The starting design is an 80-residue minibinder that lays two helices against the putative lipoprotein YiaD from Vibrio. All structures and binding effects here are computed, not measured.

Target sequence: MKKIGLFIGLVTLTGAVAANEIVDYSATPYINNQYVVLKDIFKNLKITQKNNGEITIVIPMDYGFQTGKSALKRPMQDQLALFSQFLNTYPESTIRIYGHTDNVGSAASNLKLGFSRARSVENVLVSNNVHQFRITTRSEGEEVPACSNSTPKGRECNRRVEMVLRVDKPQLF

Starting binder: DDDDDDDDDDRDSAALRALFEEAQDTYEKIKAEIQAEVLKAIRKSGNEEENDRLLEQANELLDRLYDEIYEDALEQFRRQ

Backbone model:
């Protein structure tokens, strides 16, 4: 019986060029260096870093996308092209892209819009030679708010795409 | 007009979420299968240009499957 092979496991094993040592990614300079570079690429975006090495980059809807659409604004496309170059320096990294909306409008429209926006980000990365196997896209629609939906500022906070970067191996330099 | 219903309820939202979760799981399952075949071919080849072309073809296939699977989920929900 053929089981679906785990993408993550195969990539981890086939990354044999990686260092021979076990590294605690939550405490290494490797993780901090990535955060500094990402802040330079995405100067106007919220970027957070967890101790486990997970980096979240938030693209607000009004910053990254044309109003009410999934089309990316030109400056956002340019930043994503630079980000793609960064990702190709760290070929073992994986990226999860989540589309989020506020609670205004129908759930169906919000789920579709979240999908389309996350997919638009993925398409720019793929067009810049980031392999689609490194990328997972999902839409949460309105179901995972980051802020309160009861205020205009909170709803603006919820209208976003989140990119979650995970580097499973140390930098080879 | 009826397709732009603004008054969601918990039942419709749960049903739509279930359809989207199934679509996402189906897409990721197919993606994993295609990746396994692509990696197998890459290991045999050693030809960097041929490997890049294979990965590009896989990306194009996944792009079409992504759209088909998620649009089918939305269509299935709208028919309810």
């Amino acid at each position: 019986m053929k089981k679906i092979g785990l993408f993550i496991g195969l990539v981890t094993l086939t990354g044999a060029v990686a260092a021979n040592e076990i590294v605690d990614y939550s405490a290494t300079p490797y993780i901090n260096n990535q955060y500094v570079v990402l802040k330079d690429i995405f100067k106007n975006l919220k970027i957070t870093q967890k101790n486990n090495g997970e980096i979240t980059i938030v693209i607000p809807m009004d910053y990254g996308f044309q109003t009410g659409k999934s089309a990316l604004k030109r400056p956002m496309q340019d930043q994503l092209a630079l980000f793609s170059q960064f990702l190709n320096t760290y070929p073992e990294s994986t990226i999860r892209i989540y589309g989020h909306t506020d609670n205004v409008g129908s759930a169906a429209s919000n789920l579709k819009l979240g999908f389309s926006r996350a997919r638009s980000v993925e398409n720019v990365l793929v067009s810049n030679n980031v392999h689609q196997f490194r990328i997972t896209t999902r839409s949460e629609g309105e179901e995972v708010p980051a802020c309160s939906n009861s205020t205009p500022k909170g709803r603006e906070c919820n209208r976003r795409v989140e990119m979650v970067l995970r580097v499973d191996k140390p930098q080879l330099f | 007009d009826d397709d732009d219903d603004d008054d969601d309820d918990d039942r419709d939202s749960a049903a739509l979420r279930a359809l989207f979760e199934e679509a996402q799981d189906t897409y990721e399952k197919i993606k994993a299968e295609i990746q396994a075949e692509v990696l197998k071919a890459i290991r045999k080849s050693g030809n960097e240009e041929e490997n890049d072309r294979l990965l590009e073809q896989a990306n194009e296939l996944l792009d079409r499957l992504y759209d088909e699977i998620y649009e089918d989920a939305l269509e299935q929900f709208r028919r309810q």

On the binder's first helix, L16 and F20 cover the target's L111, D25 pairs with R138, and K31, Q35 and V38 gather around F133. On the second, Y66 and Y70 rest against the target's F115, while D63 pairs with R119. Throughout, swaps are in the binder, and residues numbered above 100 are the target's.

## Candidate 1

Problem: S13 grazes A107 and E143, D63 forms a salt bridge with R119, and E71 brushes K112. Should S13N, D63T and E71D together be considered a predicted downgrade from the start?

Solution: No, essentially a lateral move, so the start stays. The binder shifts, N13 settles against A107, D71 loses contact and T63 gives up the salt bridge, which may be dispensable.

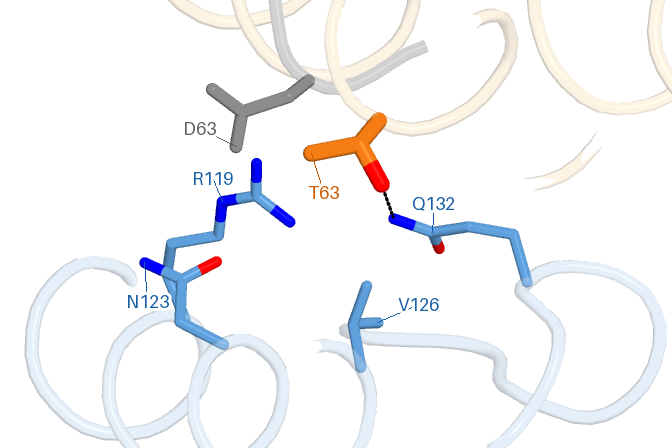
D63T near target R119 and Q132, with the old side chain gray, the new one orange and target residues blue. These views use one predicted model apiece and draw its polar contacts as dashes; the text counts only contacts that most of the models share.

## Candidate 2

Problem: F20 lies against L111. True or false: F20Y, with S13N and D63T, is predicted to favor binding over the start.

Solution: False; predicted binding is about unchanged, and nothing is kept. Y20 also reaches K112, N13 hydrogen-bonds to S106 and the A108 backbone, and T63 to Q132. These bonds may merely replace bonds to water.

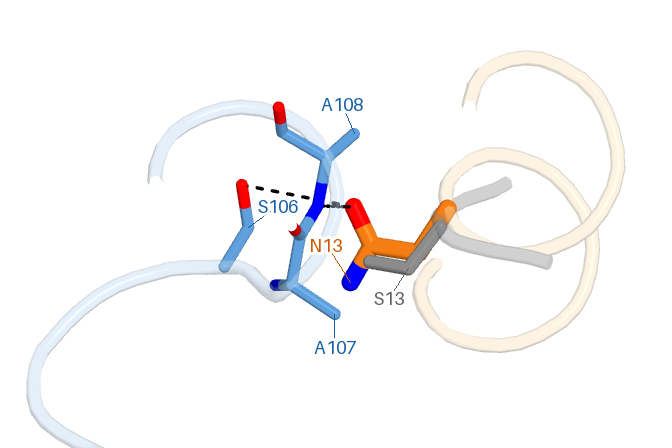
S13N beside target S106, A107 and A108, with the old binder overlaid on the new pose.

## Candidate 3

Problem: Q24 touches F115 and R138, and Q35 touches F133. Is a variant with Q24E and Q35A expected to bind worse than the start?

Solution: No, about equally, and the start stands. E24 gains a salt bridge to R138 but leaves F115, perhaps an even trade. Little A35 still reaches F133.

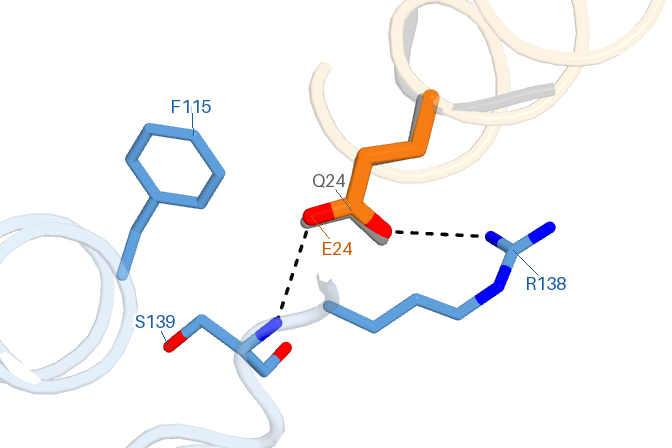
Q24E among target F115, R138 and S139, with the old binder overlaid on the new pose.

## Candidate 4

Problem: L39 has no lasting contact, while Y66 leans on F115 and R119 and hydrogen-bonds to T137. Which direction does predicted binding move with L39Y, Y66Q and, again, Q24E?

Solution: Sharply upward; all three swaps enter the best design so far. In a shifted pose, Y39 meets F133, Q66 hydrogen-bonds to R119, and E24 engages R138 and the S139 backbone. Binder N59 also gains H131. Added aromatic packing and better-placed polar groups probably help, though no swap can be credited alone.

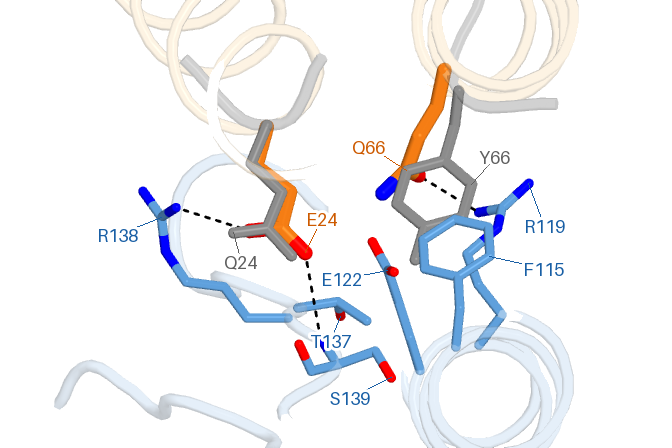
Y66Q and Q24E with target F115, R119, T137, R138 and S139.

## Candidate 5

Problem: E28 now rests on T136, and D67 pairs with R119. Is E28D with D67Q a predicted downgrade from the best design so far?

Solution: Yes, a downgrade, and both are dropped. D28 finds R138, but Q67 holds no steady contact. A further acid at R138 apparently cannot repay the lost salt bridge to R119.

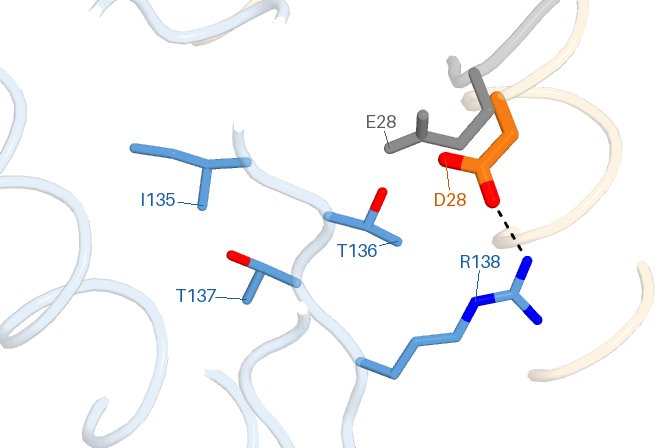
E28D beside the target strand from I135 to R138.

## Candidate 6

Problem: E24 holds R138 and S139, and Q35 sits against F133. True or false: E24K with Q35N would favor modelled binding.

Solution: False; the pair is predicted to disfavor it heavily and is discarded. The binder cannot be placed reliably, so new contacts are unknown. Repulsion between lysine and R138 is a plausible contributor.

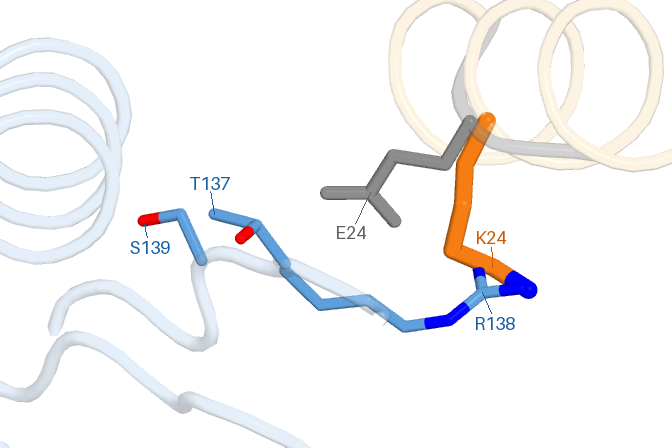
E24K near target T137, R138 and S139, overlaid on the earlier pose.

## Candidate 7

Problem: K31 lies along F133 and hydrogen-bonds to the backbone of Q132 and I135, while D63 pairs with R119. Are K31W and D63T expected to weaken binding?

Solution: Yes, greatly, with no trustworthy pose, so candidate 4 stays. Since D63T was tolerated earlier, suspicion falls on K31W: a bulky indole is unlikely to bridge two backbone carbonyls as lysine's amine can.

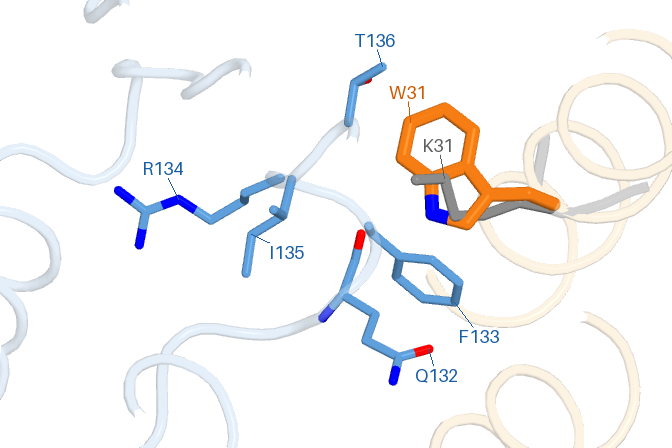
K31W near target Q132, F133 and I135, overlaid on the earlier pose.

## Candidate 8

Problem: S13 touches A107, N59 hydrogen-bonds to H131 and the Q132 backbone, and D63 pairs with R119. Where does predicted binding go with S13N, N59Y and D63T?

Solution: Upward, and all three carry forward. Y59 spreads over E122, V126 and Q132 and hydrogen-bonds to N123. T63 rests on R119, N13 only skims the target, and the shifted pose pairs E71 with K112. The tyrosine's broad contact is a likely contributor, although it is not tested alone.

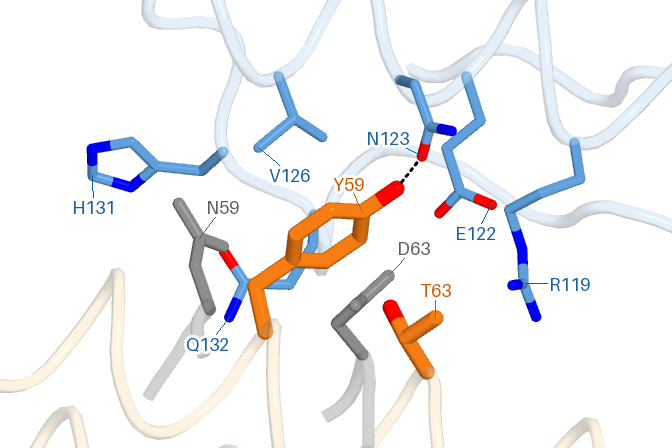
N59Y and D63T with target R119, E122, N123, V126 and Q132.

## Candidate 9

Problem: L55 contacts H131 and Q132, next to the patch under Y59. Should L55A with Y59F count as a predicted downgrade?

Solution: Yes, a large one, and neither is kept. A55 falls out of contact, F59 lacks the hydroxyl that bonded to N123, and Y39 leaves F133. Trimming both side chains seems to loosen this end of the interface.

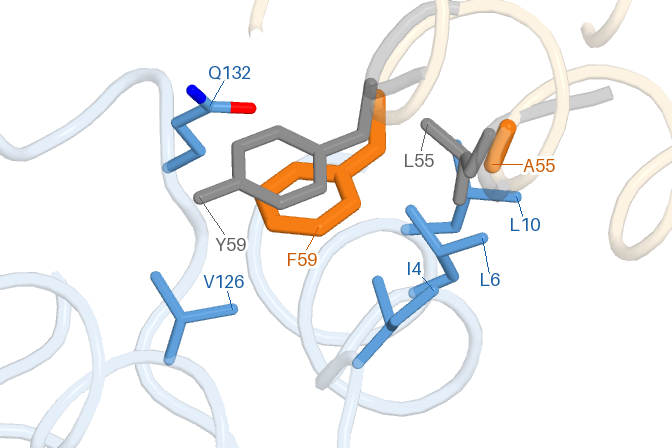
Y59F and L55A with target I4, L6, L10, V126 and Q132, the old binder overlaid on the new pose.

## Candidate 10

Problem: F20 covers L111, and I42 has no stable partner on the target. True or false: F20Y with I42M is expected to favor binding.

Solution: True, and this becomes the best design so far. Y20 stays on L111, and M42 just brushes H131. These contacts do not explain the gain.

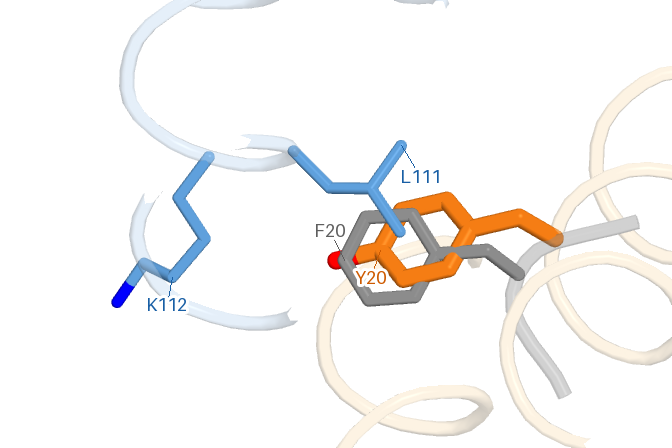
F20Y beside target L111 and K112.

## Candidate 11

Problem: K31, Q35 and V38 all touch F133, with K31 also bonding to the target backbone. Is a variant with K31T, Q35I and V38I predicted to bind worse?

Solution: Yes, far worse, and it is set aside with no dependable pose. Threonine is probably too short for lysine's hydrogen bonds, and extra beta-branched residues may destabilize the helix.

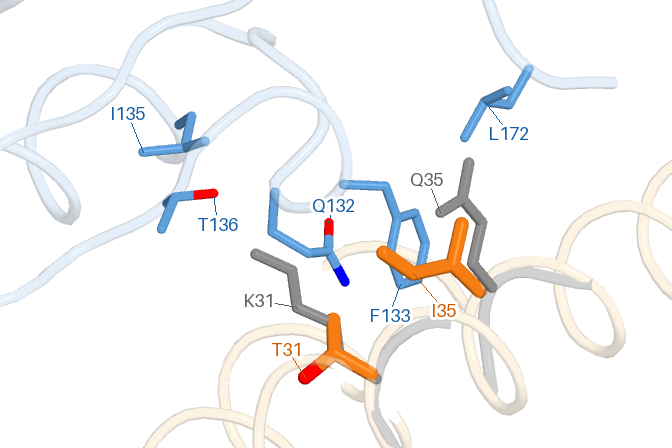
K31T and Q35I near target Q132, F133 and I135, overlaid on the earlier pose.

## Candidate 12

Problem: Q35 meets F133, while A36 makes no regular contact. Which way do Q35A and A36V move computed binding?

Solution: Nowhere; it stays about flat, and neither is adopted. A35 still touches F133, and V36 remains off the target. As in candidate 3, glutamine's amide seems unnecessary here.

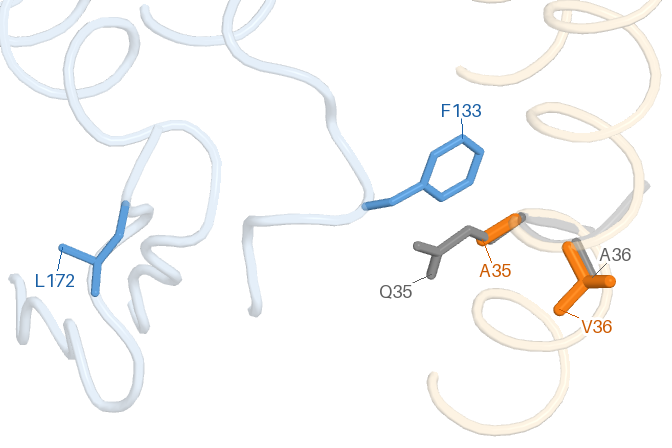
Q35A and A36V with target F133 and L172.

## Candidate 13

Problem: E28 now only grazes T136, E48 is off the interface, and Y70 lies against F115. Do E28F, E48G and Y70G amount to a predicted downgrade?

Solution: Yes, a severe one; no credible pose emerges, and all are dropped. Losing the ring against F115 and putting two flexible glycines into a helix could both hurt, and F28's share is unknown.

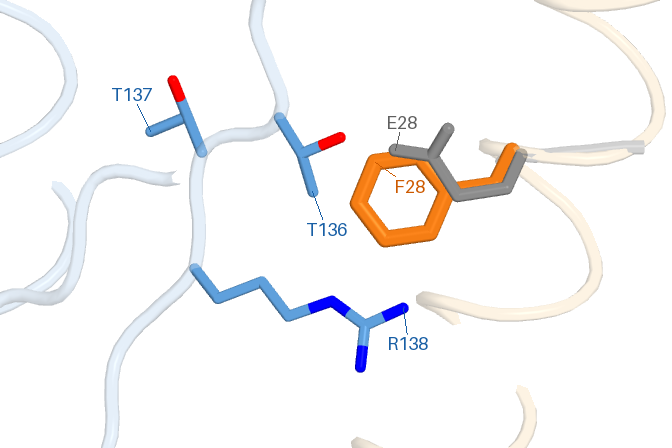
E28F near target T136, T137 and R138, overlaid on the earlier pose.

## Candidate 14

Problem: E24 pairs with R138, A58 skims Q132 and F133, and L74 contacts A108 and K112. True or false: E24K, A58S and L74F would favor predicted binding.

Solution: False; they are predicted to disfavor it, so candidate 10 stays. S58 hydrogen-bonds to H131 and F74 reaches F115, but K24 puts a positive charge beside R138. That repulsion probably outweighs the gains, consistent with candidate 6.

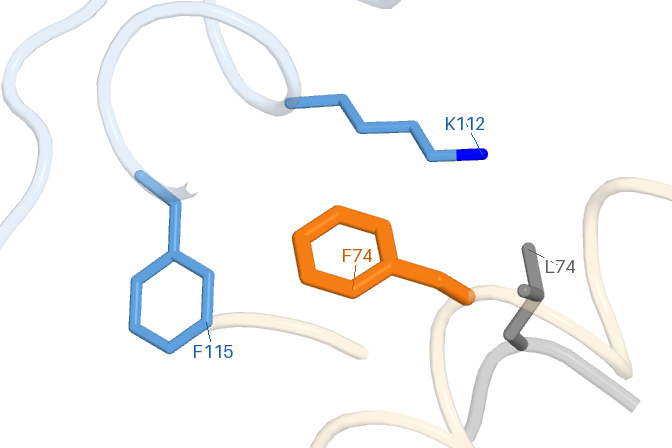
L74F with target K112 and F115, the old binder overlaid on the new pose.

## Candidate 15

Problem: Q35 touches F133, E48 has no target partner, and L74 covers A108 and K112. Is binding expected to worsen with Q35L, E48V and L74Q?

Solution: Yes, by a wide margin, and none is retained. The pose is too uncertain to read contacts from, but polar glutamine may be a poor substitute for leucine's nonpolar packing at position 74.

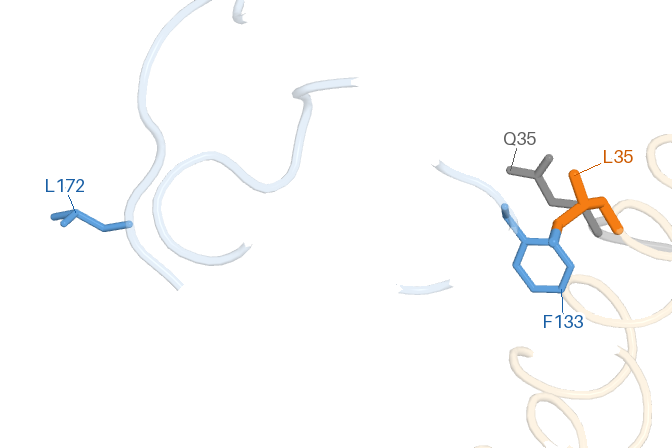
Q35L beside target F133 and L172.

## Candidate 16

Problem: A58 lightly touches Q132 and F133, E71 pairs with K112, and F77 no longer has a steady contact. Which direction does predicted binding take with A58V, E71D and F77H?

Solution: Upward, and all three are kept. Their own contacts are essentially unchanged, leaving the cause unclear. Elsewhere, E24 regains the S139 backbone and E28 settles on T136, suggesting a subtle adjustment of fit.

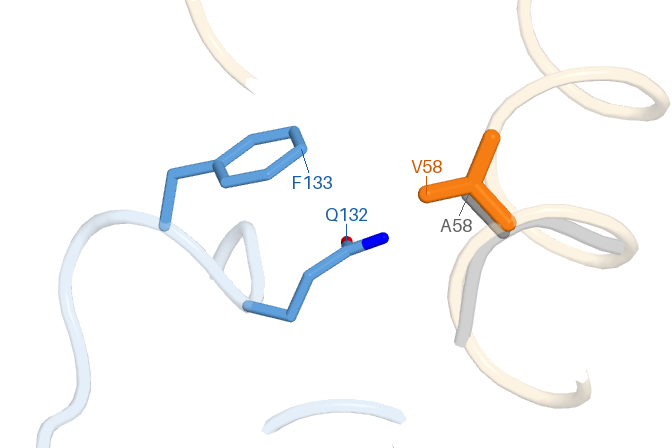
A58V beside target Q132 and F133.

## What the target wants

Candidate 16 is the best overall, with a confidently modelled interface and predicted binding far better than the start's. It carries S13N, F20Y, Q24E, L39Y, I42M, A58V, N59Y, D63T, Y66Q, E71D and F77H.

Final binder: DDDDDDDDDDRDNAALRALYEEAEDTYEKIKAEIQAEVYKAMRKSGNEEENDRLLEQVYELLTRLQDEIYDDALEQHRRQ

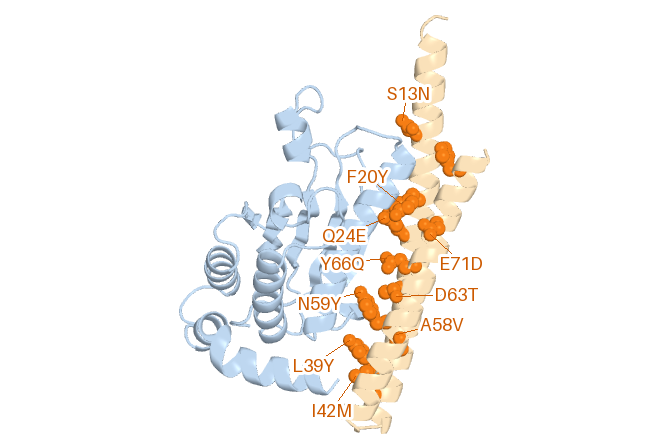
The final complex, target pale blue and binder pale orange, with side chains that differ from the start as orange spheres.

Because swaps come in groups, lessons about single positions are inferences. The predictions favor binder acids facing the target's positive charges: E24 and D25 at R138, D67 at R119 alongside polar Q66, and D71 at K112. They also favor lysine at 31, long enough to bond to the target backbone.

For packing, they favor tyrosine at 39 against F133, tyrosine at 59 across V126 and N123, leucines at 55 and 74, and rings at 20 and 70 against L111 and F115. Position 35 tolerates alanine, and 63 needs no charge. The predictions disfavor a positive charge at 24, replacing K31, neutralizing D67, trimming the packing side chains, and putting glycines in the helices.